Interviewer: The target is a bacterial DUF4326 domain-containing protein, and the chain used here may be only one domain of it. The binder is an 89-residue minibinder.
Target sequence: MTPHRVQLSRKKGWRMPPNTISVARPGRWGNPFSVLPDVAPGTPVGRYVAMPTVEEAVAAYRRWLHDDPDGRQRAQEAQSILRGHHLACWCRLDGPCHAQVLLDLVNR
Starting binder: GNYEINKYEALAYFIDYVEGFPKYDPAEKLSESEVEEELDKFVEYLFEELKKEGMSEEDLAILKENFEEYKEFMLEMAKKHPEYFPILQ

Modelled complex:
């Protein structure tokens, strides 16, 4: 069984599948790079850094997990905790999501 | 430490959450009352997640007092940026 992305849903009757962990914000596995309308890219806002697009936010997360000391610590924790689980987020399955970055990282 | 969120952080969480709204008949968008109901469910969801992340009951109470302004901001931003909120238009 290969871990994969799951989309969180508000549909009546929807339930989290077994062996699935949410990586949605504001939880600890959330992407600290975010599209923030009307905020200039690069601007820190609370816990987040503004990005111009979702694609760029995901790319920044990938770099952060490899290059930043805090990101590397988060990546080590992810490999310990998230490996072998499906990862759920609100993002559409046909679009970019930091959940795929985490899947690729922890399931090599 | 003090775990606070501002209106832009709340907006980001709402944008995330919008992807999970139930799909209705493709010819119809959510009514105003349906949008209000889903926004109230989002607020409940968000407060539970913030509690799990360590926000104290005192800080949650303060956020609740201010959250009507955050809701007004989120609805205003949905009108200004429909590309982030297609189901609400």
């Amino acid at each position: 069984m290969t871990p994969h992305r799951v989309q969180l849903s508000r549909k009546k009757g929807w339930r989290m599948p077994p062996n699935t962990i949410s990586v949605a914000r504001p939880g600890r596995w959330g992407n600290p790079f975010s599209v923030l309308p009307d905020v200039a890219p690069g601007t820190p806002v609370g816990r987040y850094v503004a990005m111009p697009t979702v694609e760029e936010a995901v790319a920044a997360y990938r770099r952060w997990l490899h290059d930043d000391p805090d990101g590397r610590q988060r990546a080590q924790e992810a490999q310990s905790i998230l490996r072998g689980h499906h990862l759920a987020c609100w993002c559409r399955l046909d679009g970019p999501c930091h959940a795929q970055v985490l899947l690729d990282l922890v399931n090599r | 430490g003090n775990y606070e969120i501002n209106k832009y952080e709340a907006l980001a969480y709402f944008i995330d959450y919008v992807e999970g709204f139930p799909k209705y008949d493709p010819a119809e968008k959510l009514s105003e009352s349906e949008v209000e109901e889903e926004l109230d469910k989002f607020v409940e969801y968000l407060f539970e997640e913030l509690k799990k992340e360590g926000m104290s009951e005192e800080d949650l109470a303060i956020l609740k007092e201010n959250f009507e302004e955050y809701k007004e901001f989120m609805l205003e931003m949905a009108k200004k940026h429909p590309e982030y909120f297609p189901i609400l238009q």
What does the site look like?

Designer: It mixes two characters. One is strongly basic: the target's R10, K11, K12, R25, R28, R47 and R92. The other is apolar or aromatic: its P26, V35, L36, P37, V39, V45, Y48 and W90. Its D38 adds an acidic spot. The binder's helix 1 supplies most of the contacts, helix 2 covers the target's P26 and W90, and the end of helix 3 reaches D38. Everything here about structure and binding is inferred by computation, not observed, and whether any design really binds is unknown.

Interviewer: Each mutant is compared with the incumbent, the best design so far. The first carries D16→Y and Y84→L. How does the pair alter the interaction?

Designer: The interaction is predicted to be diminished. In the incumbent, D16 on helix 1 forms a salt bridge with the target's R25 and touches its W90. Y16 still lies against R25, but without a charge to pair with it, which is a likely reason for the loss. L84, in the loop near the binder's end, keeps Y84's contacts with V35 and P37. The edits aren't separated, so the blame stays provisional.

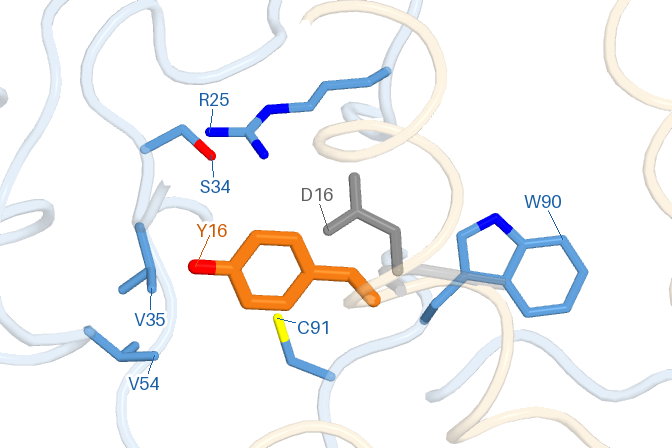
The old side chain is gray, the new one orange and the target's residues blue in this view of D16→Y near R25, W90 and C91. Here and below, any dashes link polar atoms that lie close in one sampled model; the text counts only contacts that most of the models share.

Interviewer: Next, Y8→L with D16→A. Any binding penalty?

Designer: Yes, a large one is predicted. L8 keeps Y8's contacts with the target's V39 and V45. A16, though, has neither the charge nor the reach of D16, and its contact with R25 and W90 all but vanishes. The lost salt bridge is the likelier cause, though the pair can't prove it.

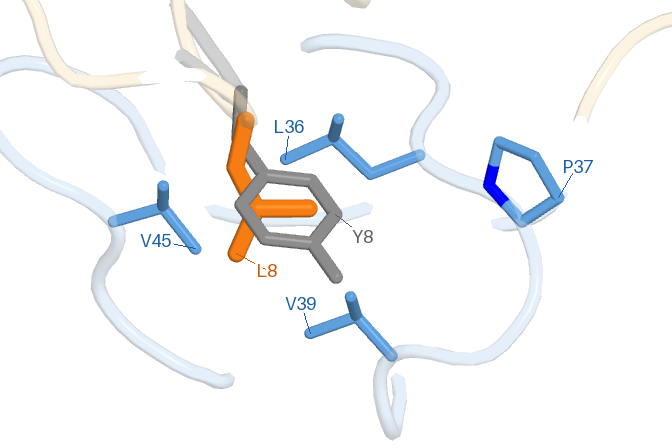
Y8→L is shown beside the target's L36, P37, V39 and V45.

Interviewer: Y3→F and Y8→N: does this mutant disrupt the binder's association with the target?

Designer: No, association is predicted to be about unchanged, so the incumbent stays. F3 still rests on the target's R47, as Y3 does, so the hydroxyl seems to matter little there. N8 is smaller and polar; it keeps V45 but gives up V39. This edge of helix 1 appears tolerant, at least with these two edits together.

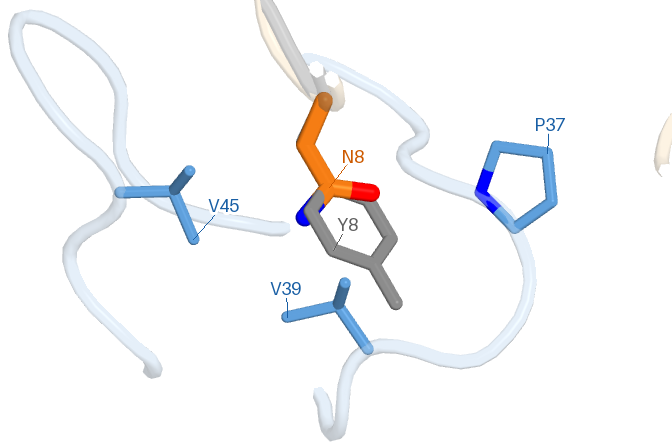
Y8→N is shown beside the target's P37, V39 and V45.

Interviewer: Evaluate E19→V with F21→M: better binder, worse binder or equivalent?

Designer: Worse binder, by prediction. E19 sits near the end of helix 1, where its backbone hydrogen-bonds to the target's Q7 and its side chain lies against W90 and R92. V19 makes only faint contact with all three. Valine also removes a negative charge beside the basic R92, which probably hurts. Residue 21, in the following loop, only grazes R10 before and after.

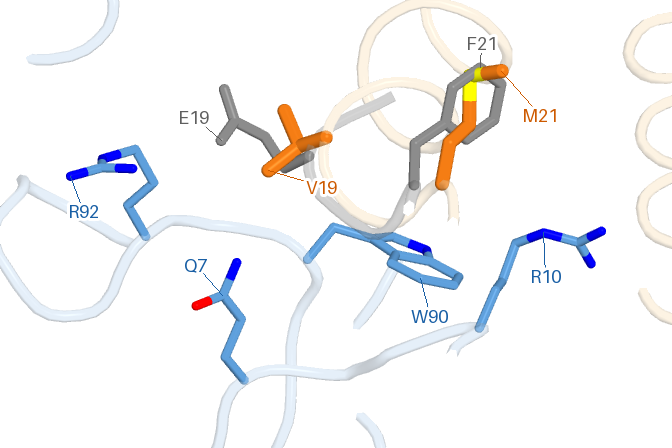
E19→V and F21→M are shown with the target's Q7, R10, W90 and R92.

Interviewer: If Y13→F and F21→L were adopted, would they be worth keeping?

Designer: Not especially; predicted binding barely changes, and they aren't carried forward. Y13, mid-helix 1, touches the target's R25, P26 and Y48 and hydrogen-bonds to Y48. F13 loses that bond but keeps the ring and all three contacts. L21 gains a contact with R10. The ring may do more than the hydroxyl here, unless L21 is hiding a small cost.

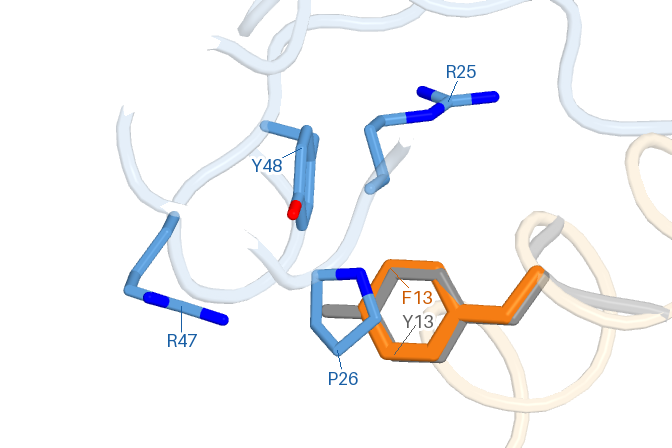
Y13→F is shown among the target's R25, P26, R47 and Y48.

Interviewer: Now helix 2, with L46→N and E53→L. How is the interaction altered?

Designer: It is predicted to be greatly diminished. L46 rests on the target's P26, while N46 has no steady contact; swapping an apolar side chain for a polar one plausibly costs binding there. L53 gains a backbone hydrogen bond with G27 but loses E53's packing against P26 and G27. Nearby, Y45 lets go of W90 altogether. Which edit does more harm is unresolved.

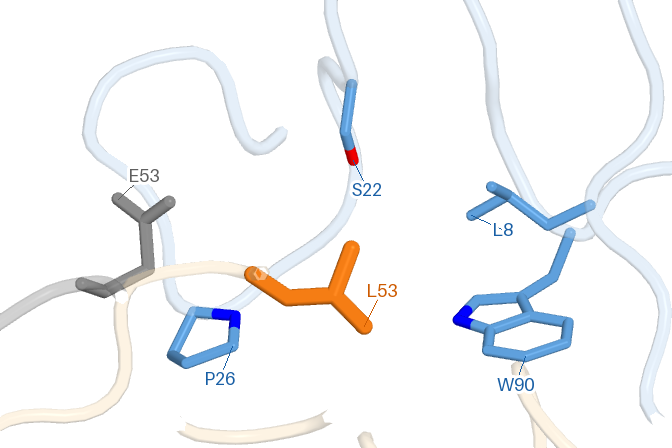
E53→L is shown with the old binder laid onto the new pose, near the target's L8, S22, P26 and W90.

Interviewer: Y17→F and K80→F: any binding penalty?

Designer: Yes, a plain one is predicted. Y17's side chain hydrogen-bonds to the target's R10 and also touches W90. F17 lacks the hydroxyl and loses W90, though its backbone now bonds to R10. On helix 3, K80 pairs its positive charge with D38, and F80 cannot. Losing that charge pair is a reasonable suspect, but the whole pose shifts, so the two edits can't be weighed separately.

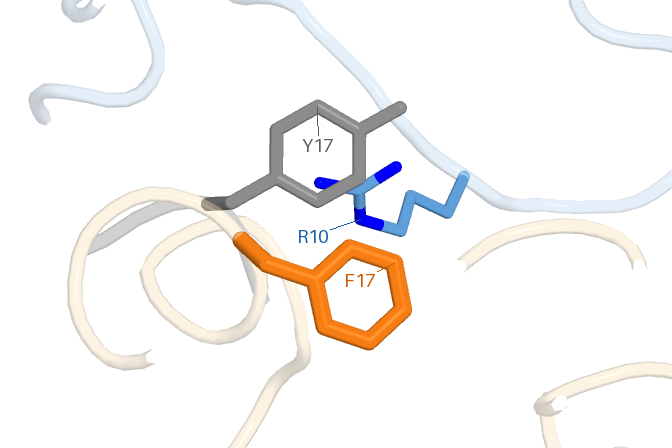
Y17→F is shown beside the target's R10, with the old binder laid onto the new pose.

Interviewer: Does N2→I with Y13→H disrupt the association?

Designer: Yes, it is predicted to be weakened. The contacts explain little of it. H13 keeps every contact listed for Y13, including the hydrogen bond to the target's Y48, and residue 2 touches nothing steadily in either version. K80 loses its packing on D38, which may contribute. Histidine's smaller, more polar ring could also fit less well, but that is only a guess.

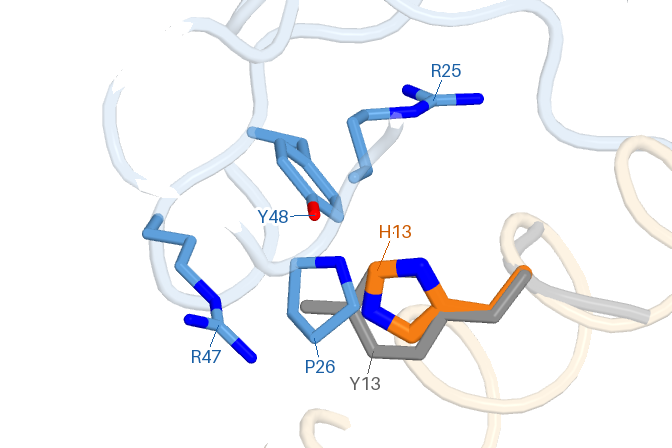
Y13→H is shown among the target's R25, P26, R47 and Y48.

Interviewer: Evaluate Y45→L with E53→R: better, worse or equivalent?

Designer: A much worse binder, as predicted. On helix 2, Y45 lies against the target's W90 and hydrogen-bonds to it; L45 has no steady contact at all. R53 stays on P26 but loses G27, and it puts a positive charge into a region that already holds the target's R25 and R28. Either change could hurt, and the pair doesn't say which dominates.

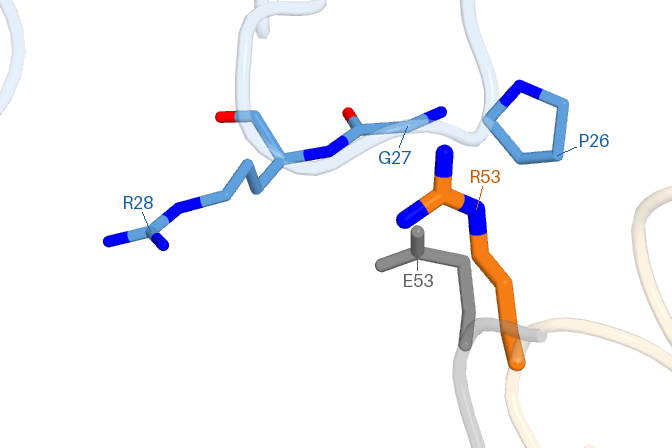
E53→R is shown near the target's P26, G27 and R28.

Interviewer: If E19→D and E49→D were adopted, would they be worth keeping?

Designer: No, predicted binding declines with them. Both keep the negative charge but shorten the side chain. D19 only brushes the target's W90 and R92, and the backbone bond to Q7 goes too. D49, on helix 2, still rests on P26. The shorter reach at 19 is the more visible change, so charge alone may not be enough there.

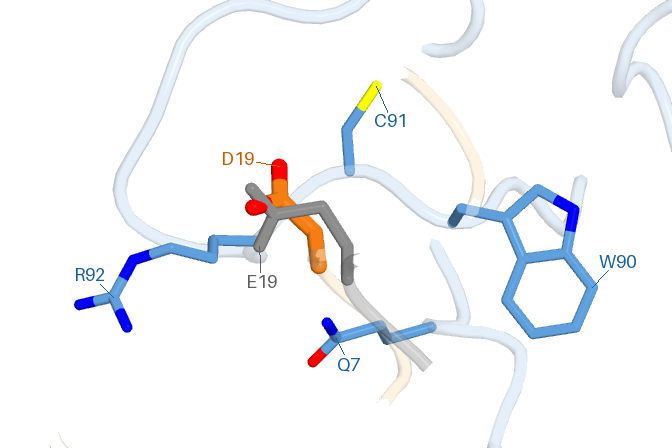
E19→D is shown with the target's Q7, W90, C91 and R92.

Interviewer: Next is G20→S, again with E49→D. How is the interaction altered?

Designer: It is predicted to be diminished. G20 closes helix 1, where its backbone and that of the target's R10 share a hydrogen bond. S20 loses that bond and touches W90 instead, while neighbouring E19 loses both Q7 and W90. A side chain probably doesn't suit this tight spot. D49 again keeps P26, but its share of the loss is unknown.

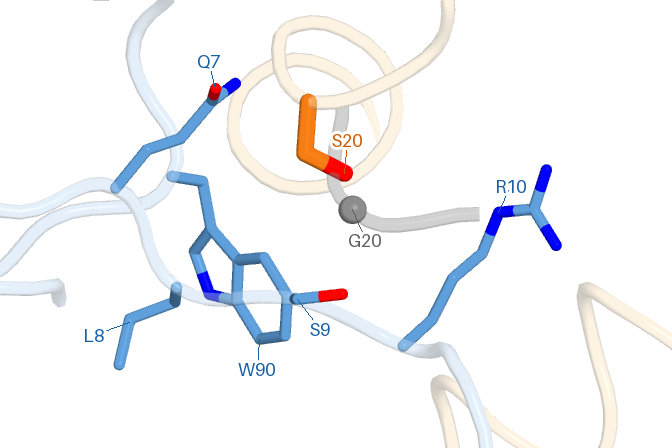
G20→S is shown among the target's Q7, L8, S9, R10 and W90.

Interviewer: F21→W and E49→R: any binding penalty?

Designer: None predicted, and no bonus either; the incumbent stays. W21 gains a contact with the target's R10. R49 keeps P26, and its side chain hydrogen-bonds to the backbone of A24 and P26. Those extra contacts don't translate into a predicted gain. One possible reason is that R49 adds positive charge to an already basic neighbourhood.

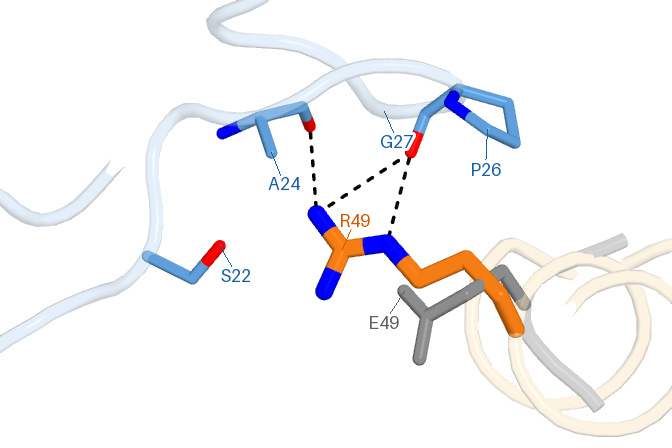
E49→R is shown near the target's S22, A24, P26 and G27.

Interviewer: Does K41→I with Y70→L disrupt the association?

Designer: No, association is predicted to be strongly promoted, and both edits are carried forward. K41, on helix 2, only skims the target's R10, and like charges there should repel. I41 removes that charge and settles against R10. Y24, in the loop after helix 1, now touches K11, and its side chain hydrogen-bonds to the backbone of K12. Y70 on helix 3 has no steady contact before or after, so its share of the gain can't be read from the interface.

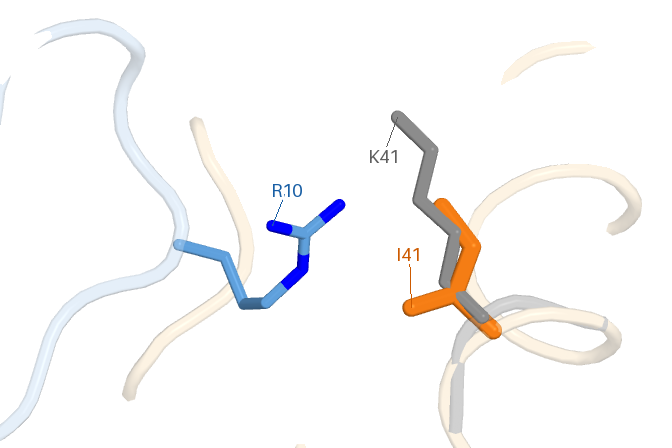
K41→I is shown beside the target's R10.

Interviewer: With I41 and L70 in the incumbent, evaluate Y24→D plus A27→D.

Designer: A much worse binder, by prediction. D24 does form a salt bridge with the target's K11, but Y24's bond to the backbone of K12 is gone, and I41 comes away from R10. The new charge pair evidently doesn't make up for what is lost. Residue 27, in the same loop, has no steady contact either way.

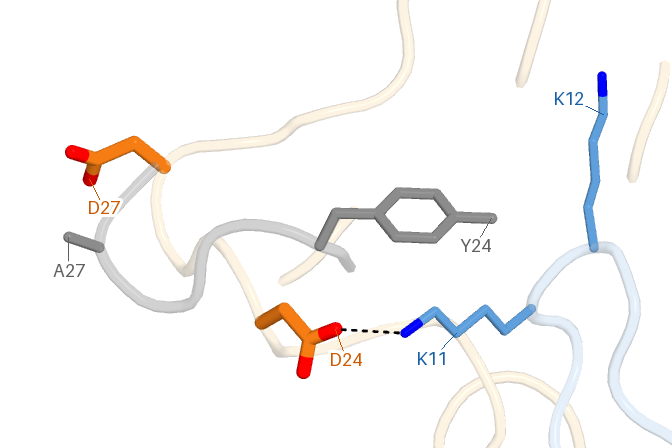
Y24→D and A27→D are shown near the target's K11 and K12.

Interviewer: If Y13→F and Y24→D were adopted, would they be worth keeping?

Designer: No, predicted binding declines. In this incumbent Y13 hydrogen-bonds to both R47 and Y48 of the target; F13 keeps the packing but neither bond. D24 has no steady contact at all. An aspartate is smaller than a tyrosine and has no ring to cover K11, so residue 24 may carry much of the loss. F13's part is open.

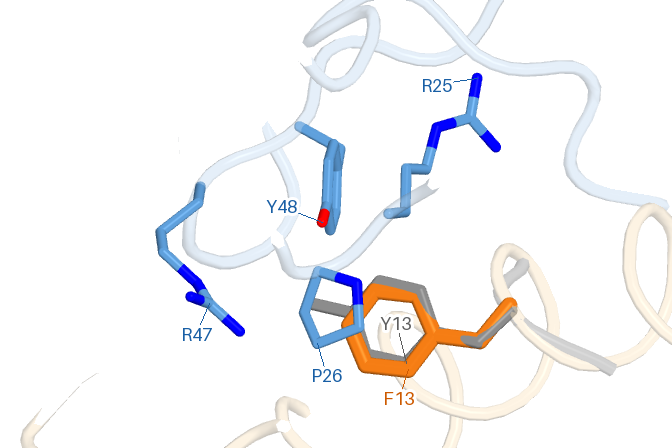
Y13→F is shown among the target's R25, P26, R47 and Y48.

Interviewer: I15→L, once more with Y24→D. How is the interaction altered?

Designer: It is predicted to be greatly diminished. L15, on helix 1, still rests on the target's P37 just as I15 does, so nothing at that position explains the result. D24 merely grazes R92, P22 leaves R10 and K11, and I41 leaves R10. The damage shows around the loop, which points towards D24 without proving it.

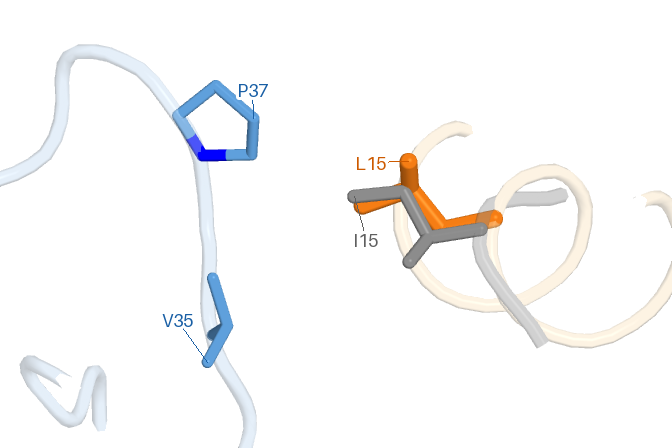
I15→L is shown beside the target's V35 and P37.

Interviewer: A12→I with A27→D: any binding penalty?

Designer: None; a plain gain is predicted, and both edits join the incumbent. A12, on the inner face of helix 1, only skims the target's R25, S34 and L36. I12 is larger and apolar, and it makes firm contact with all three and with Y48. Y8 and L11 now reach L36 too. That added apolar contact is the likely source of the gain. D27 has no steady contact, so its effect isn't visible here.

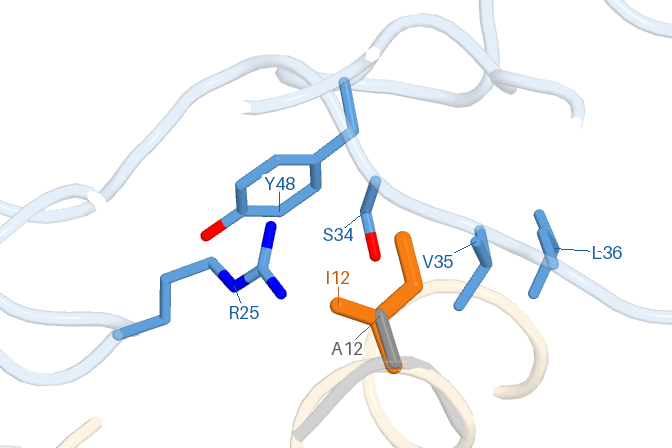
A12→I is shown among the target's R25, S34, V35, L36 and Y48.

Interviewer: Does E9→I with Y13→G disrupt the association?

Designer: Yes, a severe loss is predicted. E9's side chain hydrogen-bonds to the backbone of the target's R47; I9 keeps only the packing on Y48. G13 has no side chain, so every contact Y13 makes with R25, P26, R47 and Y48 disappears. Emptying that central position is probably a major part of the loss, though E9→I may add to it.

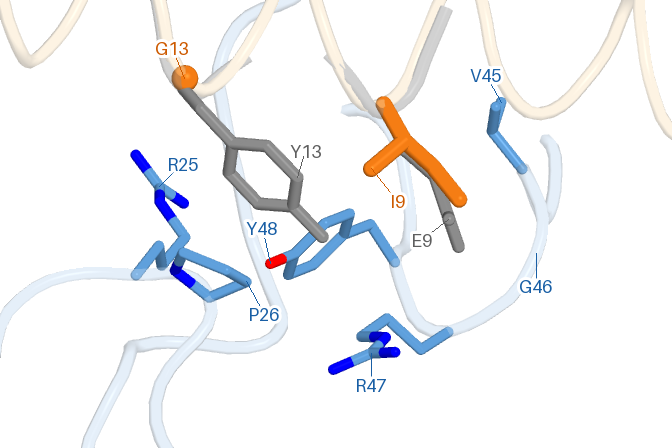
E9→I and Y13→G are shown among the target's R25, P26, V45, G46, R47 and Y48.

Interviewer: Evaluate I15→G with E49→D: better, worse or equivalent?

Designer: A much worse binder, as predicted. G15 has no side chain to cover the target's P37, a likely cost. Y24 also loses K11 and K12, while D49 still rests on P26. The edits aren't separated, and the incumbent stands.

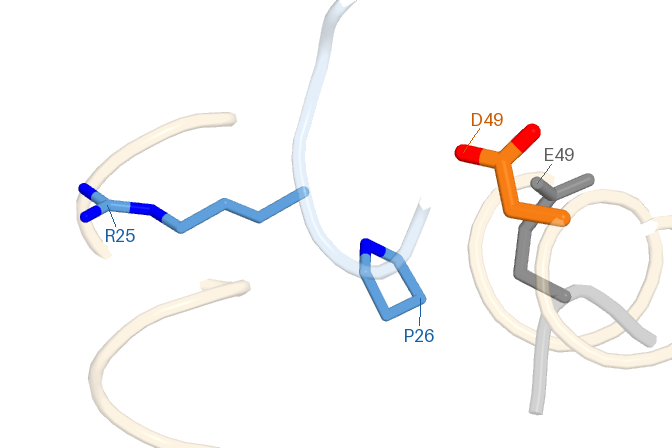
E49→D is shown near the target's R25 and P26.

Interviewer: So which design is the overall best?

Designer: The one carrying A12→I, A27→D, K41→I and Y70→L, predicted to bind far better than the start.
Final binder: GNYEINKYEALIYFIDYVEGFPKYDPDEKLSESEVEEELDIFVEYLFEELKKEGMSEEDLAILKENFEELKEFMLEMAKKHPEYFPILQ

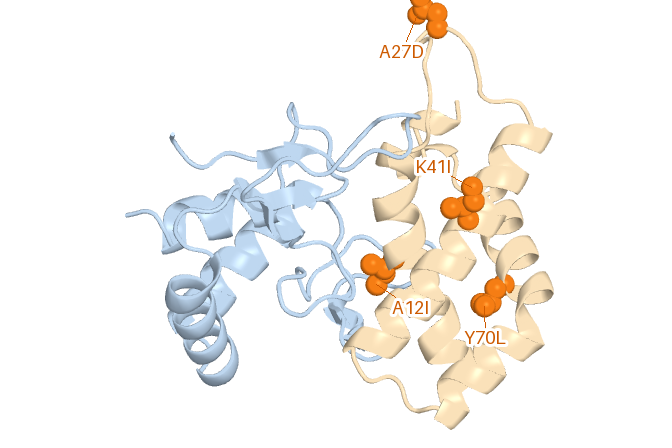
The whole final complex has the target in pale blue, the binder in pale orange and the side chains that differ from the start as orange spheres.

Interviewer: What does this target want from a binder?

Designer: The predictions favor a helix 1 that is apolar at its centre and acidic where it meets arginines. Position 12 wants a sizeable apolar side chain against the target's L36 and Y48, and 15 one that covers P37. Position 13 wants an aromatic ring: phenylalanine costs nothing visible in one pair but sits in a losing one elsewhere, so the hydroxyl's value is unsettled. Keep an acid at 16 for R25, a full-length glutamate at 19, and glycine at 20.

In the loop, keep Y24 over the target's K11 and K12; every mutant with aspartate there loses, though always alongside another edit. On helix 2, the safest choices are an apolar residue at 41 beside R10, tyrosine at 45 for W90, and leucine at 46 and glutamate at 53 near P26. On helix 3, K80 suits D38.

Avoid stripping side chains from the middle of helix 1, dropping the acids that face arginines, or adding positive charge near the target's basic patches without a clear gain. Positions 3 and 21 look more forgiving. Since nearly every verdict comes from a pair of edits, the single changes are still worth testing alone.